Scientist: A proline in one of the target's helices sits at the heart of this site, with aromatic side chains nearby. The target is a transcription activator effector-binding protein from Bacillaceae, and its partner is a 93-residue minibinder.

The target sequence is: MIQNSIATFKCEVVQRKLQLVGKSATGNFPQSFPEVAMNVQQDFENRRDEVNHVVDHEVIYCPYLANSLIATYFACVEVNEFSSILDGMMAISIPMTTYAKISCSNKTVDKGYEKIFYWMKENGYRQESLEKAFPMEVFYFEDDVEEEIVELYIPIIN

The starting binder is: KQRLPGFQAVILKEIIENSPSPIARTKARFYLQLYKLRDAVSLDTYFKLYRILRDILERFARGEITADEARELWIAAMREAGVTEEEIEEALQ

A model of the two together, with the target as the first chain:
Amino acid sequence: MIQNSIATFKCEVVQRKLQLVGKSATGNFPQSFPEVAMNVQQDFENRRDEVNHVVDHEVIYCPYLANSLIATYFACVEVNEFSSILDGMMAISIPMTTYAKISCSNKTVDKGYEKIFYWMKENGYRQESLEKAFPMEVFYFEDDVEEEIVELYIPIIN
Amino acid sequence: KQRLPGFQAVILKEIIENSPSPIARTKARFYLQLYKLRDAVSLDTYFKLYRILRDILERFARGEITADEARELWIAAMREAGVTEEEIEEALQ
């Protein structure tokens, strides 16, 4: 029997190659967050219908790079080919990358991180250097529901 | 509905554990307390508390108030926003 569960916390290893188009924002960390990240999500959401060749308009890929000084947060959609880049947007080409992935929800993201890092430790997976790959939060938008799927992608050393 | 980025907690915990800066560690502990409230308050209240906390911690970092004074101001802000004593206690852990 398949249960209709929003937050399954299923962990797995996947490989992904991605072409992303979106917006980014940078701010001092932690004092400018979450505001900077939520603003870029909203700014991109206001314009996402302008992007051509989108694979799925309802799936928002949010790579991030953060340390104790600054963070950069992205809000993007996947495209199946790049076209002319719209004013105020950017293109990101992510090469084939191996990730530890967990499925959770917008209400359980912190538990999702706790579980994926525990699972990685138990299975001997280590996070890849931020020089080589960004972790991502992937939001699955769905109107008229309170709980939406979120997937967390942690790049791992292959 | 809340689409709050989750990466904050991961980075804040790393700062608390690893930063050589006592000011950075103290600020990160407070911001982690706010993040723990994300399900206890509305998004509007969360951002109100976020802005209050940011101001408190800037004053702390400038040396205008002590860490204890910052804690007292923060607790008062949570109470005024309607956070229960049980929720405050849990956030402070």
């Amino acid at each position: 029997m398949i249960q209709n569960s929003i937050a399954t916390f299923k962990c797995e290893v996947v490989q992904r190659k991605l072409q992303l188009v979106g917006k980014s924002a940078t701010g001092n960390f932690p004092q400018s967050f979450p505001e900077v990240a939520m603003n870029v999500q909203q700014d991109f959401e206001n314009r996402r219908d302008e992007v051509n060749h989108v694979v799925d308009h309802e799936v928002i890929y949010c790579p991030y790079l953060a340390n104790s000084l600054i963070a950069t947060y992205f809000a993007c959609v996947e495209v199946n080919e790049f076209s002319s880049i719209l004013d105020g947007m950017m293109a990101i080409s992510i090469p084939m990358t191996t990730y530890a992935k967990i499925s959770c929800s917008n209400k359980t993201v912190d538990k999702g991180y706790e579980k994926i890092f525990y699972w990685m430790k138990e299975n001997g997976y280590r996070q890849e250097s931020l020089e080589k790959a960004f972790p991502m939060e992937v939001f699955y938008f769905e109107d008229d529901v309170e709980e939406e799927i979120v997937e967390l992608y942690i790049p791992i050393i292959n | 509905k809340q689409r709050l980025p989750g990466f904050q907690a991961v980075i804040l915990k790393e700062i608390i554990e690893n930063s050589p800066s006592p000011i950075a560690r103290t600020k990160a502990r407070f911001y982690l307390q706010l993040y723990k409230l994300r399900d206890a308050v509305s998004l509007d209240t969360y951002f109100k508390l976020y802005r209050i906390l940011r101001d408190i911690l800037e004053r702390f970092a400038r040396g205008e108030i002590t860490a204890d004074e910052a804690r007292e101001l923060w607790i008062a802000a949570m109470r005024e926003a309607g956070v229960t004593e049980e929720e405050i206690e849990e956030a402070l852990q």

Colleague: That proline is the target's Pro34. Every structure and binding effect I describe is a prediction, and none is a measurement. Each mutant is compared with the parent, meaning the best design so far.

Scientist: Take tryptophan in place of Tyr35, which lies in the binder's second helix against the target's Asp110. Can that be regarded as beneficial for engaging the target?

Colleague: No, it is predicted to be inconsequential. Tryptophan keeps the contact and adds a hydrogen bond to Asp110, with no evident benefit. The parent stays.

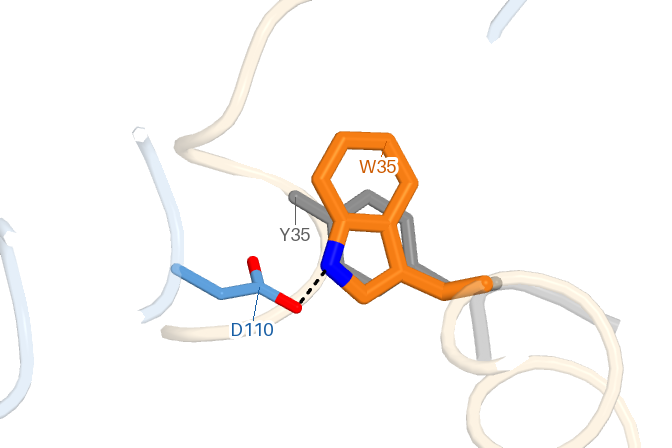
Tryptophan in place of Tyr35 beside the target's Asp110, with the old side chain gray, the new one orange and the target residue blue. Dashes in these pictures mark polar contacts in a single prediction; the discussion ignores those that don't recur across predictions.

Scientist: Phe47, in the binder's third helix, rests on the target's Pro34, Glu35 and Met38. Is asparagine in place of Phe47 an improvement over the parent?

Colleague: No, it's a predicted step backward. Asparagine has no reliably modelled position. Presumably a small polar amide covers proline and methionine poorly, and the edit is dropped.

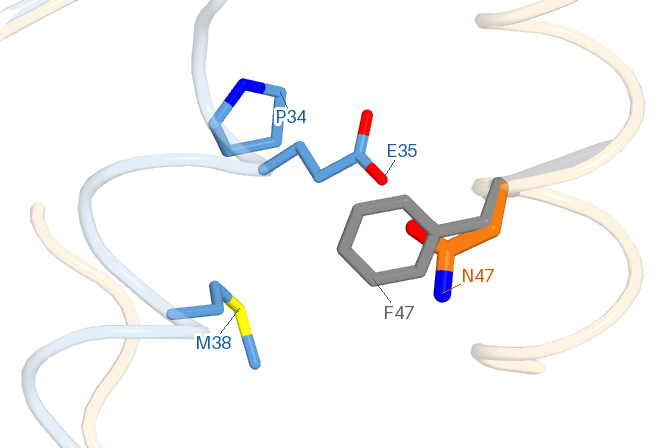
Asparagine in place of Phe47, overlaid on the parent's pose, with the target's Pro34, Glu35 and Met38.

Scientist: Lys27, in the binder's second helix, only grazes the target's Gln31. What would you expect valine in place of Lys27 to do to binding, if anything?

Colleague: Probably nothing, by the prediction. Valine just brushes the target's Pro30, so neither side chain seems to contribute much. Lysine stays.

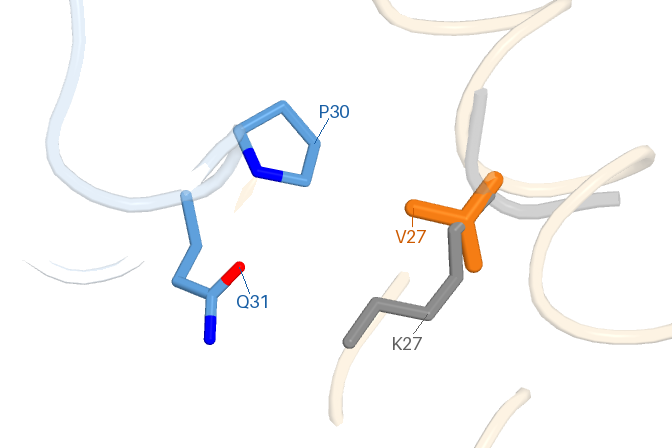
Valine in place of Lys27, with the target's Pro30 and Gln31.

Scientist: Back to the binder's ring over the target's Pro34, Glu35 and Met38. Is methionine in place of Phe47 likely to be harmful?

Colleague: No, likely beneficial, and the predicted gain is large. Methionine touches the same residues. Elsewhere, the binder's Arg3 gains a backbone hydrogen bond to the target's Gln41, while the binder's Pro5 and Gln8 reach the target's Pro34 and Phe33, respectively. A flexible chain may let the binder settle better than a rigid ring does, while supplying the nonpolar surface asparagine lacks. This mutant becomes the parent.

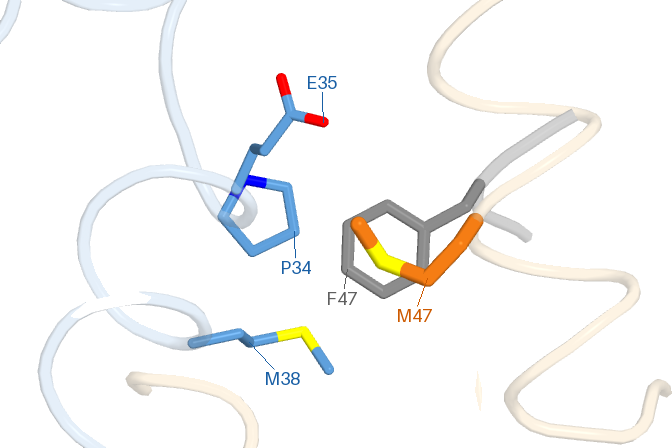
Methionine in place of Phe47, with the target's Pro34, Glu35 and Met38.

Scientist: Leu4, in the binder's opening loop, also lies against the target's Pro34 and Met38. Is phenylalanine in place of Leu4 harmful or helpful?

Colleague: Harmful, the prediction suggests. The ring keeps both partners, and some packing appears elsewhere. However, the binder's Gln2 loses its backbone hydrogen bond to the target's Asn106, and the binder's Met47 leaves Met38. The extra bulk may displace its neighbours, so leucine stays.

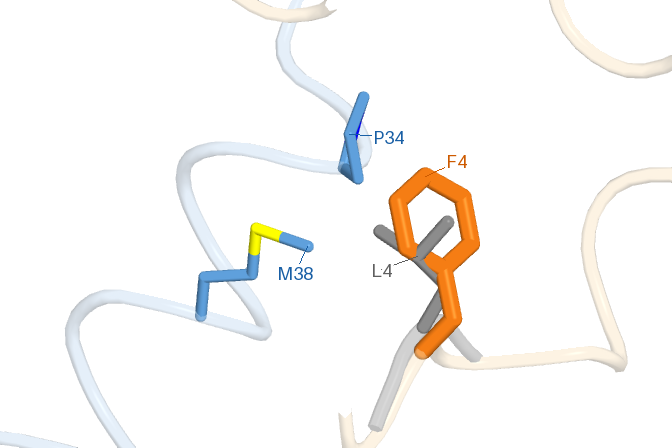
Phenylalanine in place of Leu4, with the target's Pro34 and Met38.

Scientist: In this parent, the binder's Tyr35 still leans on the target's Asp110. Can tryptophan in place of Tyr35 be regarded as beneficial here?

Colleague: Yes, it is predicted to be beneficial, and it carries forward. Tryptophan again touches and hydrogen-bonds to Asp110, but now also meets the target's Val109. Perhaps the binder sits differently with Met47, bringing the larger ring within reach. An edit's value can depend on the rest of the sequence.

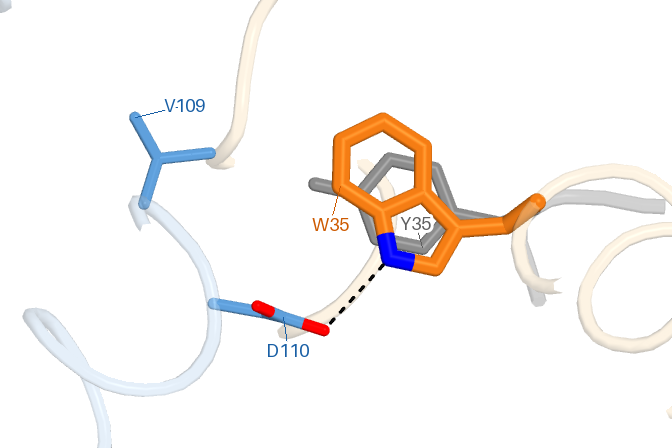
Tryptophan in place of Tyr35, with the target's Val109 and Asp110.

Scientist: One helical turn along, the binder's Asp39 hardly reaches the target's Lys107. Is asparagine in place of Asp39 an improvement over the parent?

Colleague: Yes, a computed improvement, making it the new parent. Asparagine rests against Lys107 and hydrogen-bonds to its backbone, and the binder's Arg38 now bonds to that backbone too. Aspartate might look like the natural partner for lysine, but an amide can donate a hydrogen bond to a backbone carbonyl, which may matter more here.

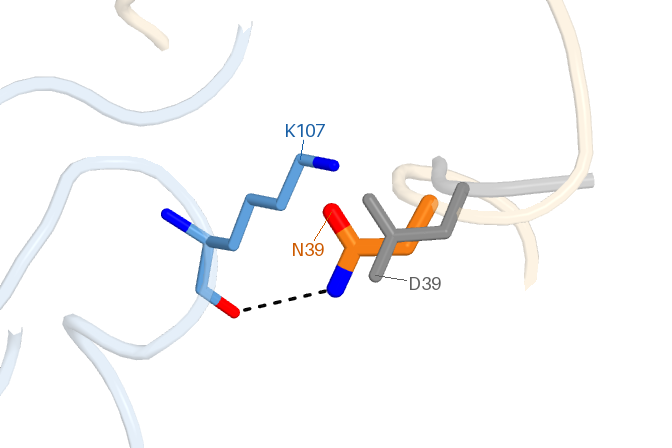
Asparagine in place of Asp39, with the target's Lys107.

Scientist: The binder's Leu4 spans the target's Pro34 and Met38. What would you expect isoleucine in place of Leu4 to do to binding strength?

Colleague: Probably weaken it, as modelled. Isoleucine keeps Pro34 but misses Met38, and the binder's Lys1 loses its hydrogen bond to the backbone of the target's Val145. Together with the phenylalanine result, this suggests that shape matters as well as hydrophobicity. Leucine is retained.

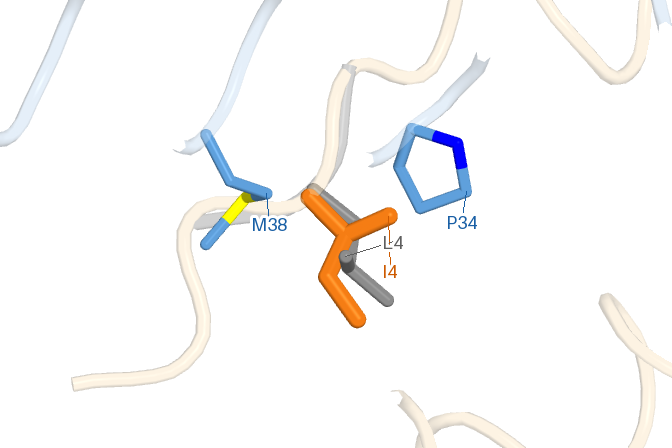
Isoleucine in place of Leu4, with the target's Pro34 and Met38.

Scientist: Phe7, in the binder's first helix, sits among the target's Phe29, Phe33, Tyr64, Ala66, Ala71 and Tyr73, with its backbone hydrogen-bonded to the target's Glu137. Is threonine in place of Phe7 likely to be harmful?

Colleague: Yes, the predicted harm is severe. The backbone bond survives, but of the packing partners only Tyr64 remains. Threonine is probably too small and polar to fill this aromatic pocket. The parent keeps phenylalanine.

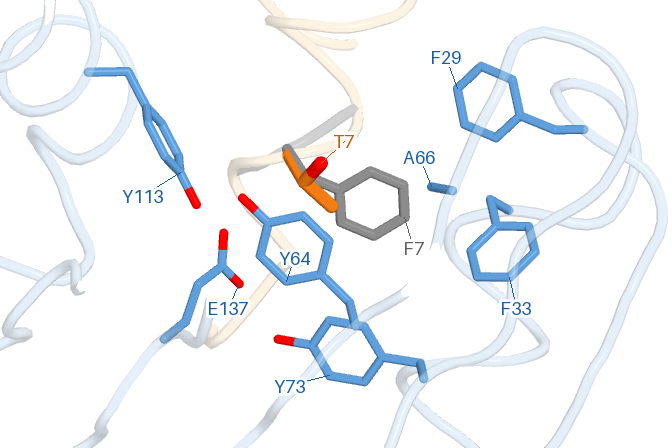
Threonine in place of Phe7, with the target's Phe29, Phe33, Tyr64, Ala66, Tyr73, Tyr113 and Glu137.

Scientist: Glu58, in the binder's third helix, skims the target's Gln31. Is glycine in place of Glu58 harmful or helpful?

Colleague: Neither, going by the prediction. Glycine makes no consistent contact with the target, but there seems to be little to lose. The parent is unchanged.

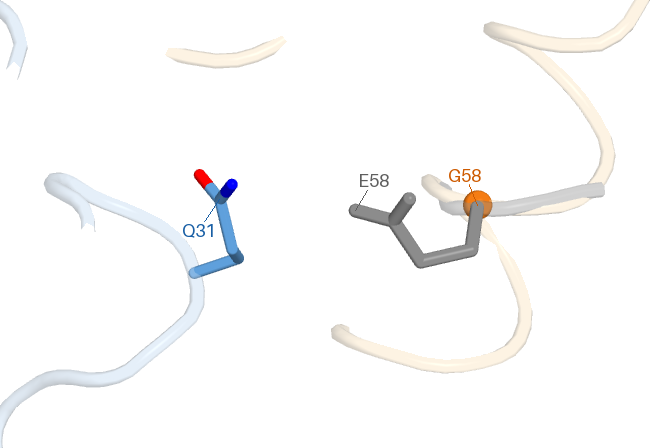
Glycine in place of Glu58, with the target's Gln31.

Scientist: In the same binder helix, Tyr50 lies along the target's Gln31, Phe33, Pro34 and Glu35, and hydrogen-bonds to the Gln31 backbone. Is leucine in place of Tyr50 an improvement?

Colleague: No, it's a large step backward in predicted binding. Leucine holds only Pro34. The binder's Tyr31 and Arg54 stop packing against Gln31, though Arg54 gains a bond to its backbone, and the binder's Arg51 loses a salt bridge to Glu35. Tyrosine's ring and hydroxyl seem to organize this whole patch, and it stays.

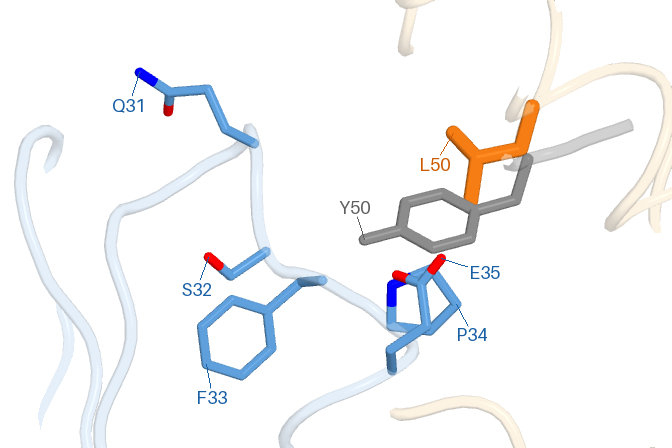
Leucine in place of Tyr50, with the target's Gln31, Ser32, Phe33, Pro34 and Glu35.

Scientist: Ile11, in the binder's first helix, touches the target's Phe29, Ala66 and Asn67. What would you expect from glutamine in place of Ile11?

Colleague: Probably no change in predicted binding. Glutamine keeps those contacts and hydrogen-bonds to the Asn67 backbone, while the binder's Arg3 loses its bond to the target's Gln41. Gain and loss may cancel, and isoleucine remains.

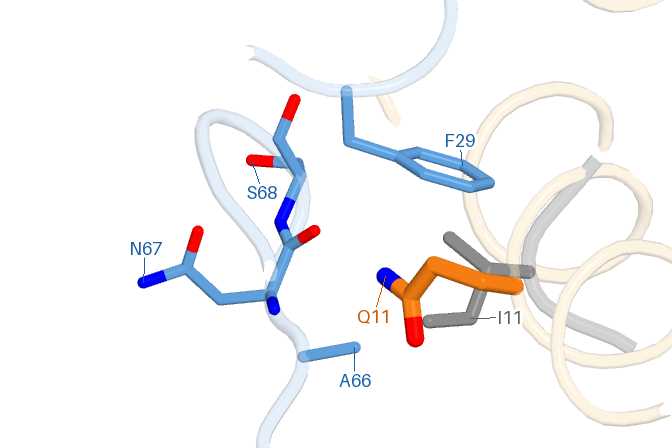
Glutamine in place of Ile11, with the target's Phe29, Ala66, Asn67 and Ser68.

Scientist: Gln2, in the binder's opening loop, hydrogen-bonds through its backbone to the target's Asn106. Is methionine in place of Gln2 likely to be harmful?

Colleague: No, it is expected to be neutral. The bond persists, presumably because it needs no particular side chain, although the binder's Lys1 stops packing against the target's Glu148. The edit isn't kept.

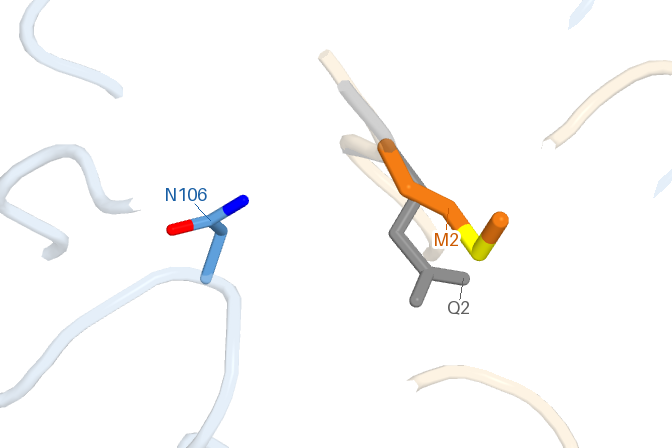
Methionine in place of Gln2, with the target's Asn106.

Scientist: Ala9, in the binder's first helix, makes glancing contact with the target's Asp110. Is serine in place of Ala9 harmful or helpful?

Colleague: Apparently neither, as computed. Serine's contact is just as faint, so its hydroxyl seems to find no useful partner. Alanine stays.

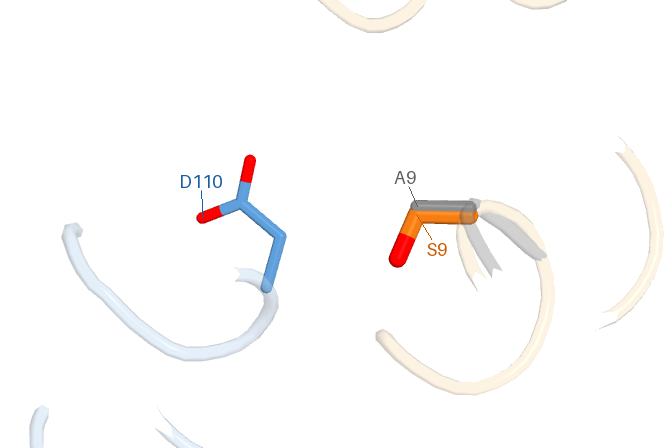
Serine in place of Ala9, with the target's Asp110.

Scientist: Arg38, in the binder's second helix, forms a salt bridge with the target's Asp110 and hydrogen-bonds to the backbone of the target's Lys107. Can glutamine in place of Arg38 be regarded as beneficial?

Colleague: No, it is predicted to be detrimental. Glutamine loses both interactions and scarcely reaches the target's Asn106, while the binder's Trp35 comes off the target's Val109. Arginine's length and positive charge probably both count, and it is retained.

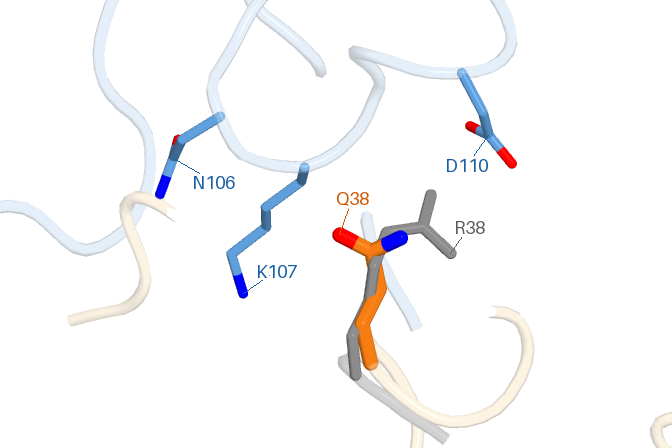
Glutamine in place of Arg38, with the target's Asn106, Lys107 and Asp110.

Scientist: Which design ranks best overall?

Colleague: The one with methionine in place of Phe47, tryptophan in place of Tyr35 and asparagine in place of Asp39. It is predicted to bind far better than the start, and its interface is modelled with confidence.

Its sequence is: KQRLPGFQAVILKEIIENSPSPIARTKARFYLQLWKLRNAVSLDTYMKLYRILRDILERFARGEITADEARELWIAAMREAGVTEEEIEEALQ

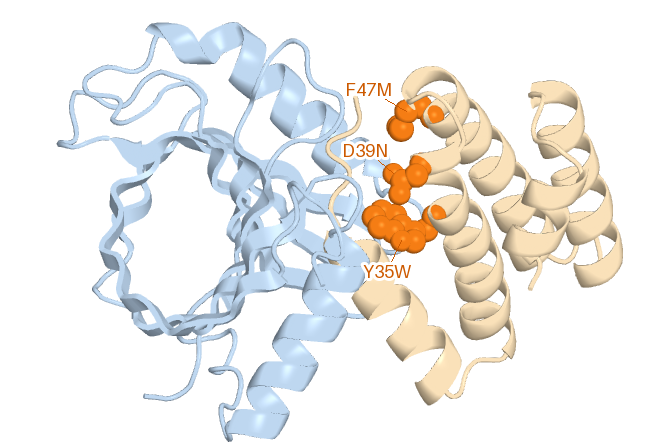
The whole final complex, with the target pale blue, the binder pale orange and the side chains that differ from the start as orange spheres.

Scientist: So what does this target want from a binder?

Colleague: The predictions favor two aromatic anchors on the binder: Phe7 filling the target's aromatic pocket, and Tyr50 lying along the target's stretch from Gln31 to Glu35. Around the target's Pro34 and Met38, they favor nonpolar chains of a particular shape, with leucine at binder position 4 and flexible methionine at 47. Facing the target's Lys107, Val109 and Asp110, they favor a broad tryptophan ring at binder position 35, at least alongside Met47, a long positive arginine at 38 and a neutral amide at 39.

They argue against shrinking either anchor, putting a ring or a beta-branched chain at binder position 4, placing a small polar residue at 47, or giving up the salt bridge at 38. Edits at the fringe mostly change little, though position 39 shows that a marginal contact can become useful. An added hydrogen bond alone promises no predicted gain, and the ones that accompany improvement here come with new packing as well.